The target is a DUF3800 domain-containing protein from the Microgenomates group.

Target sequence: MTKKLYCYVDETGQDTEGDIFIVSVVVPKDRDTLLSYLEQVEIRSGKGKFKWGRARPVKRLSYLKTVLSQKKFPFKIYYSLYKNTKEYKTLTILTIAKTVQSIPVYKQYKFMIYVDGLGEKDQRFYGAQLHQLNIPSRRIKGIKRDESNALIRFADSMCGFLRDLTESKGKDKELQSLYKVAVKNSLLIKI

Starting nanobody, numbered sequentially along the chain like the target: EVQLQASGGGFVQPGGSLRLSCAASGYISQYLGMGWFRQAPGKEREFVSAINLLPNPRTYYADSVKGRFTISRDNSKNTVYLQMNSLRAEDTATYYCAPLLVLSSNVRASDVKYWGQGTQVTVSS

Co-folded model of the target and the binder:
């Protein structure tokens, strides 16, 4: 009866051609209850199922403020920010491995890892590399466009938020305030 | 960009020992691991050993060096070491350290993107 932990992974910044690359990993405490809650917040905020970049700024910010300010449906978000590199696969693998190794008694869990848009060949490569990095009890799968769910959309929103924050260079006080609160409450962990 | 400096090579008799060092600077934390490779004159560069850069690391060795060579690292100095014991004439080569984007028990030289200067190890009576 091996306990399972779920990791939902998204990335952003490949279009910057090496300037910025961000990987976000959403780790719910209880996957199904967080999933249902996120679906409710998507509707209530008006963000819906839009990617962060396509959602209206007021609606997507309302979504994140709501999710990051509640304590009834716990989660952790791990992220890495990389600069001046195009080694996207390596960096995603590294971020996943660091996330897993940050979880107390991680060797006692089976990690169910879902990566947005990961193809079948890359699934095998990622799995082999995670094994070499001492993540032996895991399953990794790509999420296709028609398999999208609120948890992977939350990872997308975190990537978009962190990228907007980074690119604003401190000029967006509302993003900065939300980031500081998420870090202070130990919801958002830079690795 | 990462900068790697390999050192510690020299002359040694068969059965002797040497310890190589690879000091890293720059963005080594963006790589999965560090590896040692060697190249004898007229031969292709071959994998020797590797270590991943996570807090709970794993080590890797080519069959030809298992039991004789030990890779380790010192996180406080950002340095990787190769302790080479029971050296043989066939261990004579230029030794290179390299940052790794792929890990396995036999990393191919073709999978290495960046090579630094090597250090010469000569095992002779």
């Amino acid at each position: 009866m091996t306990k399972k932990l779920y990791c939902y992974v998204d990335e952003t910044g490949q279009d910057t051609e090496g300037d910025i690359f961000i990987v976000s990993v959403v780790v719910p405490k209880d996957r199904d209850t967080l999933l249902s809650y996120l679906e409710q917040v998507e509707i209530r905020s008006g963000k819906g199922k839009f990617k962060w970049g396509r959602a209206r700024p007021v609606k997507r910010l309302s979504y994140l403020k709501t999710v990051l300010s509640q304590k009834k449906f716990p989660f952790k978000i791990y992220y890495s920010l990389y600069k001046n590199t195009k080694e996207y696969k390596t960096l995603t693998i590294l971020t996943i491995a660091k996330t897993v190794q940050s979880i107390p008694v991680y060797k006692q869990y089976k990690f169910m890892i879902y990566v947005d848009g990961l193809g079948e060949k890359d699934q095998r490569f990622y799995g082999a590399q995670l094994h070499q990095l001492n993540i032996p009890s895991r399953r990794i799968k790509g999420i296709k466009r028609d398999e999208s769910n609120a948890l992977i959309r939350f990872a997308d929103s975190m990537c978009g938020f962190l990228r907007d924050l980074t690119e604003s260079k401190g000029k967006d006080k509302e993003l900065q305030s939300l980031y500081k609160v998420a870090v202070k409450n130990s919801l958002l962990i830079k690795i | 960009e990462v900068q790697l400096q390999a050192s510690g090579g020299g002359f040694v008799q068969p059965g002797g020992s040497l310890r190589l060092s690879c000091a890293a600077s720059g963005y080594i934390s963006q790589y999965l691991g560090m590896g040692w490779f060697r190249q004898a004159p007229g031969k292709e560069r071959e994998f020797v050993s590797a270590i991943n850069l996570l807090p709970n690391p794993r080590t890797y060795y080519a069959d030809s060096v298992k039991g004789r060579f030990t890779i380790s690292r010192d996180n406080s100095k950002n340095t990787v070491y190769l302790q080479m014991n029971s050296l043989r004439a066939e261990d004579t080569a230029t030794y290179y350290c390299a940052p790794l984007l792929v890990l396995s028990s036999n990393v191919r030289a073709s999978d290495v993107k960046y090579w630094g200067q090597g250090t010469q190890v000569t095992v002779s009576s």

All structures and binding effects described here come from computation, not from experiment.

The first trial combines Tyr31→Met/Leu32→Phe/Arg58→Tyr. In the binder's CDR1, Tyr31 grazes target Leu94 and Leu32 rests against target Thr90 and Leu94, while Arg58 in CDR2 lies against target Gln132. The combination is predicted to be very damaging. Met31 remains peripheral, Phe32 adds target Ile93 and Leu133, and Tyr58 shifts to target Asn134. Binder Ser29 gains a backbone hydrogen bond, but Asn56, Tyr60 and Leu103 lose contacts. The bulkier rings may disturb the fit, although no single replacement can be blamed.

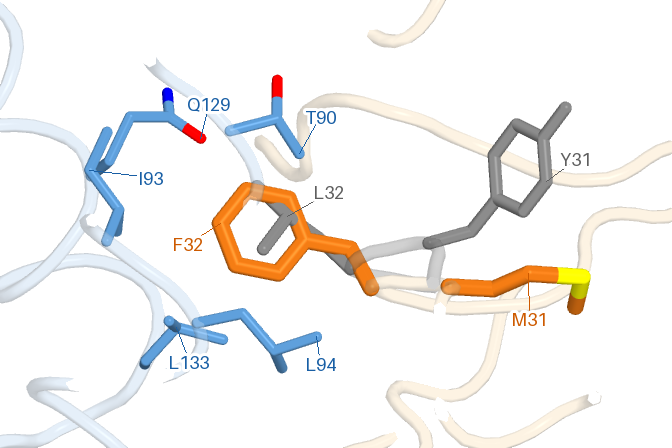
Leu32→Phe and Tyr31→Met near target Thr90, Ile93, Leu94 and Leu133, with old side chains in gray, new ones in orange and target residues in blue. Throughout, dashed lines are the polar contacts of just the one model drawn; the description keeps to bonds found in a majority of the models.

Trial 2 makes Gln30→Arg in CDR1, where the glutamine touches target Thr85 and Leu91. The variant is predicted to bind more tightly and becomes the incumbent, the best design so far. Arg30 keeps those contacts, reaches target Tyr82 and hydrogen-bonds to the backbone of target Lys83. Its length probably lets it lie along this surface while offering its guanidinium group to a backbone carbonyl.

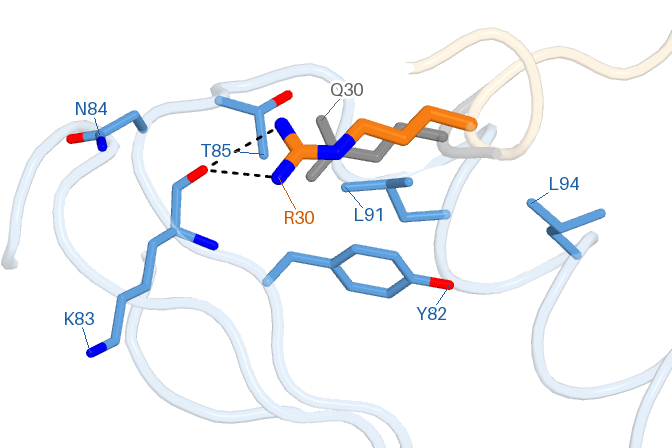
Gln30→Arg beside target Tyr82, Lys83, Thr85 and Leu91.

Leu101→Lys, in trial 3, alters a CDR3 residue that sits against target Glu87 and Thr90 and makes a backbone hydrogen bond to Thr90. This variant scores far below the incumbent. Lys101 forms a salt bridge with Glu87 but gives up Thr90, and binder Asn52, Asn56 and Arg58 lose contacts around target Gln132 and Asn134. The new charge pair apparently cannot make up for the leucine's close fit.

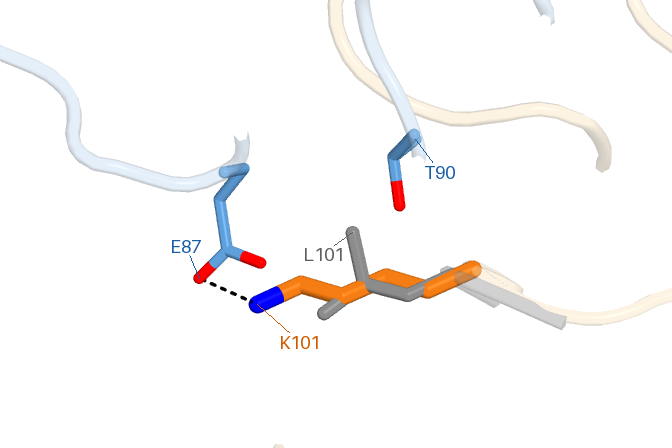
Leu101→Lys with target Glu87 and Thr90.

Trial 4 tests Tyr31→Asp at the CDR1 position that only brushes target Leu94. The replacement is predicted to be severely harmful. The variant cannot be placed reliably on the target, so its contacts are unknown. The tyrosine's slight contact does not explain so large an effect, and it may instead help to shape the loop.

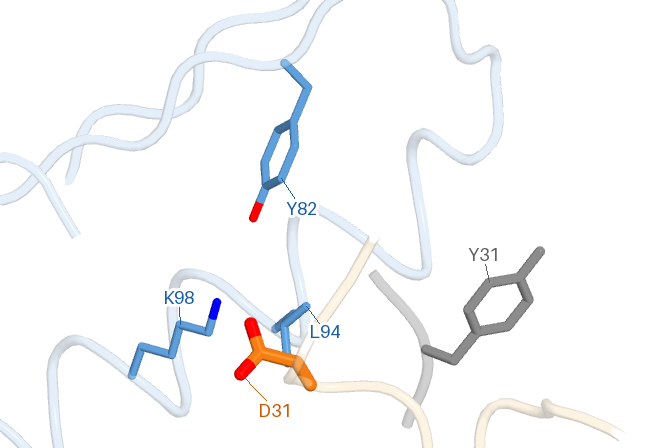
Tyr31→Asp, with the variant laid onto the earlier design's pose, near target Tyr82, Leu94 and Lys98.

In trial 5, Ser29→Glu changes a CDR1 residue in marginal contact with target Leu94 and Lys98. It is predicted to be harmless but no improvement, and the incumbent stands. Glu29 stays just as marginal and forms no salt bridge with Lys98, while small gains and losses appear in CDR2. The position seems too peripheral for the added charge to matter.

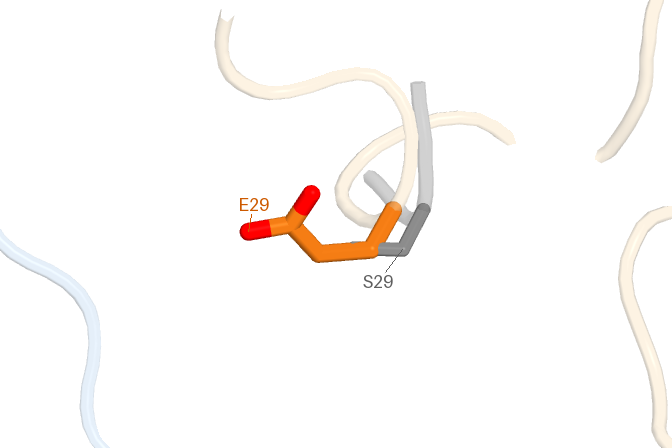
Ser29→Glu, with no target residue close enough to be drawn.

Val102→Ile, in trial 6, enlarges the CDR3 side chain that meets target Phe125. The variant scores level with the incumbent and is not adopted. Ile102 meets the same ring, and binder Arg58 loses its contact with target Gln132. Either branched hydrophobic residue appears to serve the phenylalanine.

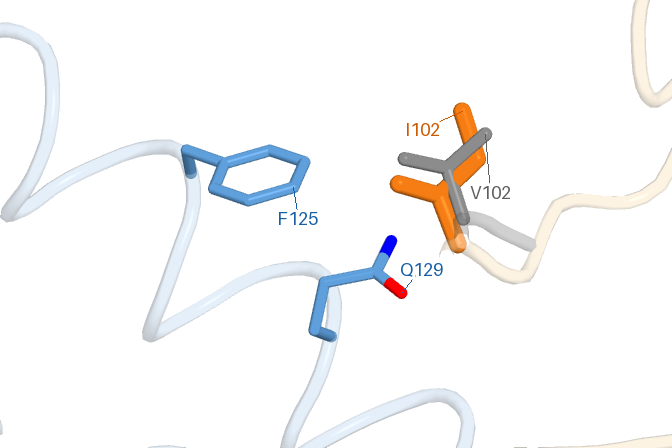
Val102→Ile with target Phe125 and Gln129.

Trial 7 replaces the same valine, still facing target Phe125, through Val102→Lys. The result is predicted to bind more weakly than the incumbent. Lys102 still touches the ring, so the contacts alone do not account for the decline. A flexible, charged chain is probably a poorer partner here than a compact nonpolar one.

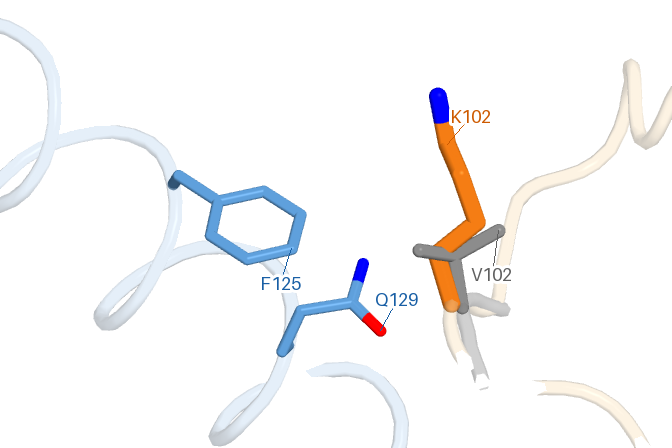
Val102→Lys with target Phe125 and Gln129.

Trial 8 introduces Arg58→Gln/Leu101→Lys/Leu103→Ser. In the incumbent, Arg58 hydrogen-bonds to target His131 and touches Gln132, and Leu101 engages target Glu87 and Thr90. Leu103 in CDR3 covers target Gln132 and Leu133 and makes a backbone hydrogen bond to Gln129. Together the replacements are predicted to be highly damaging, and no dependable binding arrangement emerges. Stripping CDR3 of both leucines plausibly removes much of its nonpolar surface. However, Lys101 is already very costly alone, so the effects of the other two remain unresolved.

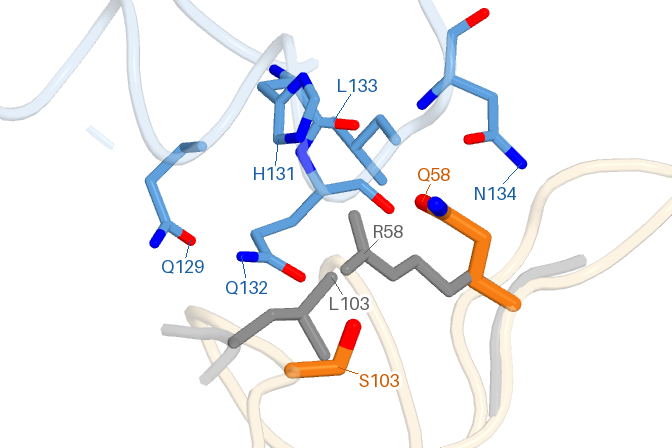
Arg58→Gln and Leu103→Ser, with the variant laid onto the earlier design's pose, near target Gln129, His131, Gln132 and Leu133.

Tyr31→Val, in trial 9, puts a small hydrophobic residue in place of the CDR1 tyrosine that skims target Leu94. It scores below the incumbent. Val31 makes only glancing contact with target Thr90 and Leu94. Binder Leu32 gains target Ile93, while binder Tyr60 no longer lies against target Gln132. These shifts offer no clear explanation, but the result fits the inference that the large aromatic ring supports the loop.

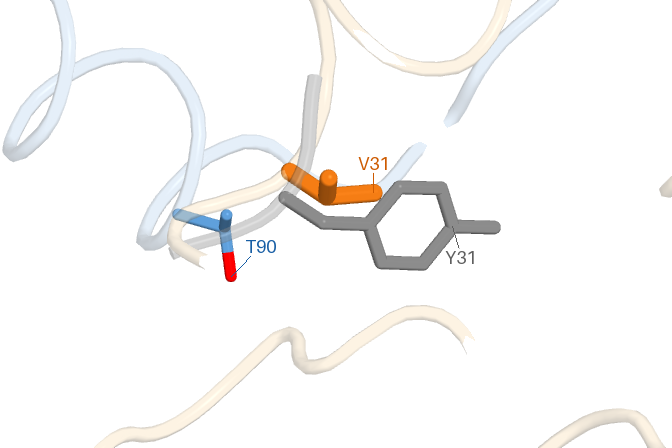
Tyr31→Val near target Thr90.

Trial 10 makes Pro55→Lys in CDR2, where the proline leans on target Gln101. The replacement is predicted to be advantageous and joins Arg30 in the incumbent. Residue 55 now makes a backbone hydrogen bond to Gln101. Proline lacks an amide hydrogen and restricts the chain, so its removal may matter more than the lysine's charge, which finds no salt-bridge partner.

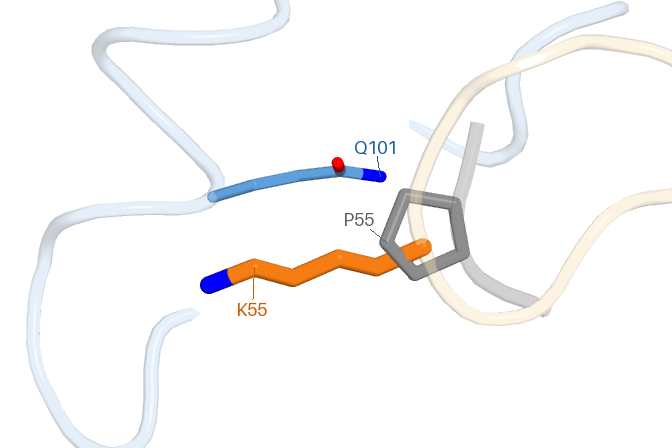
Pro55→Lys with target Gln101.

Next door in CDR2, trial 11 tests Asn56→Gln. In the incumbent, the asparagine lies only loosely near target Tyr106, Lys107 and Asn134. The replacement is predicted to be tolerated without benefit and is not kept. Gln56 reaches target Gln101, and binder Arg58 gains a hydrogen bond to target Asn134, but binder Tyr60 loses one to target Gln132. The gains and the loss may simply cancel.

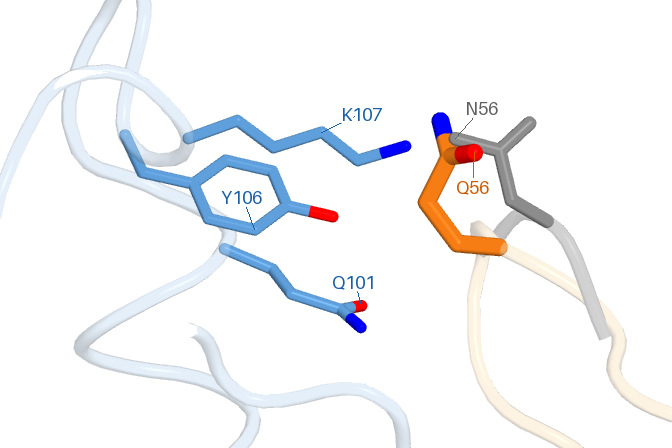
Asn56→Gln near target Gln101, Tyr106 and Lys107.

Trial 12 applies Arg30→Gly/Tyr31→Ser/Leu101→Pro. Arg30 spans target Tyr82, Lys83, Thr85 and Leu91, Tyr31 grazes target Leu94, and Leu101 sits against target Glu87 and Thr90. The variant is predicted to bind far more weakly. Gly30 and Ser31 make only faint contact, and Pro101 keeps the backbone hydrogen bond to Thr90 without the leucine's packing. Binder Leu54 gains target Ala97, but the loss of side-chain bulk around target Thr85 to Leu91 likely dominates. The individual contributions cannot be separated.

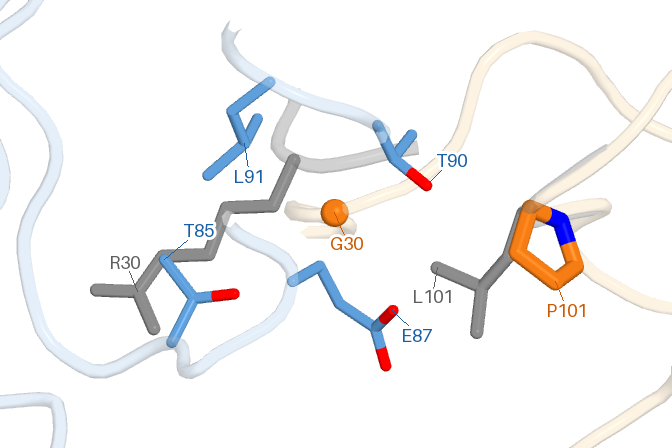
Arg30→Gly and Leu101→Pro, with the old binder laid onto the new pose, near target Thr85, Glu87, Thr90 and Leu91.

In trial 13, Ser104→Asp changes a CDR3 residue at the fringe of target Gln132. It is predicted to be strongly harmful. Asp104 remains at the fringe, and binder Arg58 even gains a hydrogen bond to target Asn134, so the contacts leave the outcome unexplained. One possibility is that an unpaired carboxylate is costly this close to the interface.

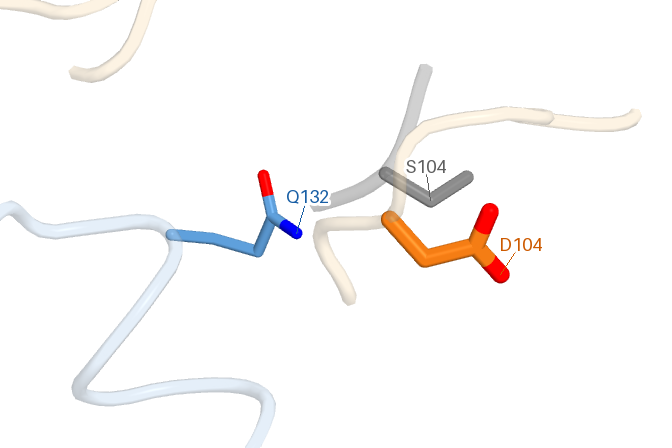
Ser104→Asp beside target Gln132.

Trial 14 brings together Lys55→Arg/Val102→Ile/Leu103→Ile. Lys55 makes a backbone hydrogen bond to target Gln101, Val102 meets target Phe125, and Leu103 covers target Gln132 and Leu133 with a backbone bond to Gln129. The set is predicted to be helpful, and all three replacements enter the incumbent. The new residues keep these contacts, except that Ile103 leaves Gln132, which binder Ser104 now touches and whose backbone bonds to binder Arg58. Binder Leu54 trades target Lys98 for Ala97, Arg30 loses target Leu91, and Tyr60 loses a hydrogen bond to Gln132. A subtly better seating of the loops may be responsible. Ile102 alone was neutral in an earlier background, and no single replacement can be credited.

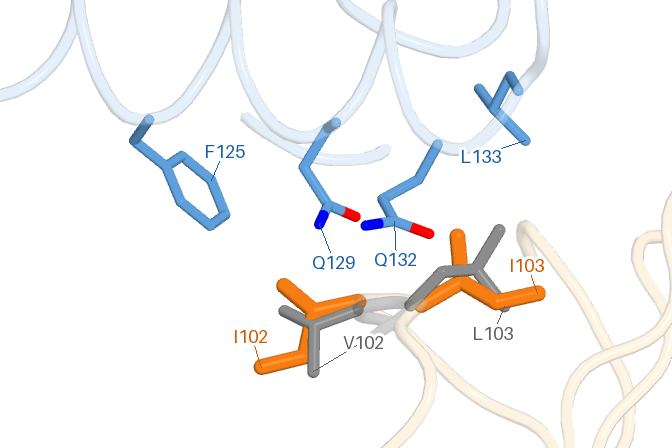
Leu103→Ile and Val102→Ile with target Phe125, Gln129, Gln132 and Leu133.

Trial 15 shortens a CDR3 side chain with Ile103→Val, where the isoleucine touches target Leu133 and makes a backbone hydrogen bond to target Gln129. The variant scores about the same as the incumbent, which is retained. Val103 preserves both interactions, and binder Arg58 adds a hydrogen bond to target Gln132. A smaller branched side chain seems sufficient to reach Leu133.

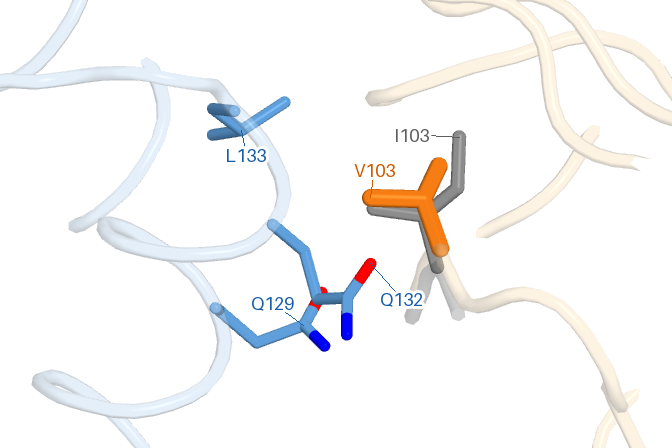
Ile103→Val with target Gln129, Gln132 and Leu133.

The best design overall is that of trial 14, carrying Gln30→Arg/Pro55→Arg/Val102→Ile/Leu103→Ile relative to the start. It scores far above the starting nanobody, and its interface is modelled with confidence.

Final sequence: EVQLQASGGGFVQPGGSLRLSCAASGYISRYLGMGWFRQAPGKEREFVSAINLLRNPRTYYADSVKGRFTISRDNSKNTVYLQMNSLRAEDTATYYCAPLLIISSNVRASDVKYWGQGTQVTVSS

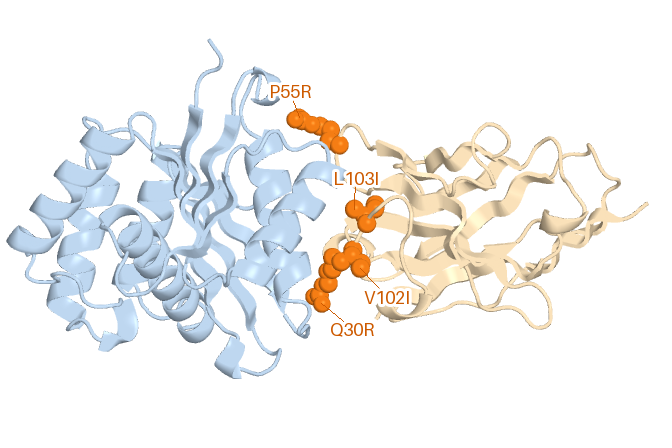
The final complex, with the target in pale blue, the binder in pale orange and the side chains that differ from the start as orange spheres.

For this target, the predictions favor aliphatic side chains against a largely helical surface. Binder Leu32 covers target Thr90, Ile93 and Leu94, and Leu54 covers target Ala97, Gln101 and Leu133. In CDR3, leucine at 101 suits target Glu87 and Thr90, valine or isoleucine at 102 suits target Phe125, and isoleucine or valine at 103 suits target Leu133.

Around this core, the predictions favor hydrogen bonds that involve a backbone. Arginine at binder position 30 reaches the main chain of target Lys83 and Asn84, and lysine or arginine in place of Pro55 allows a backbone bond to target Gln101. Binder Arg58 and framework Tyr60 bond to the backbone of target Gln132, while the salt bridge from binder Lys113 to target Glu87 persists in the final design. Binder positions 29 and 56 accept the replacements tried without predicted gain.

The predictions disfavor lysine at binder position 101, even with a salt bridge, and lysine at 102. They also disfavor aspartate at 104 and aspartate or valine in place of Tyr31. Both of these last positions have little contact with the target where they are tested, so a sparse contact is no assurance that a residue can be freely replaced.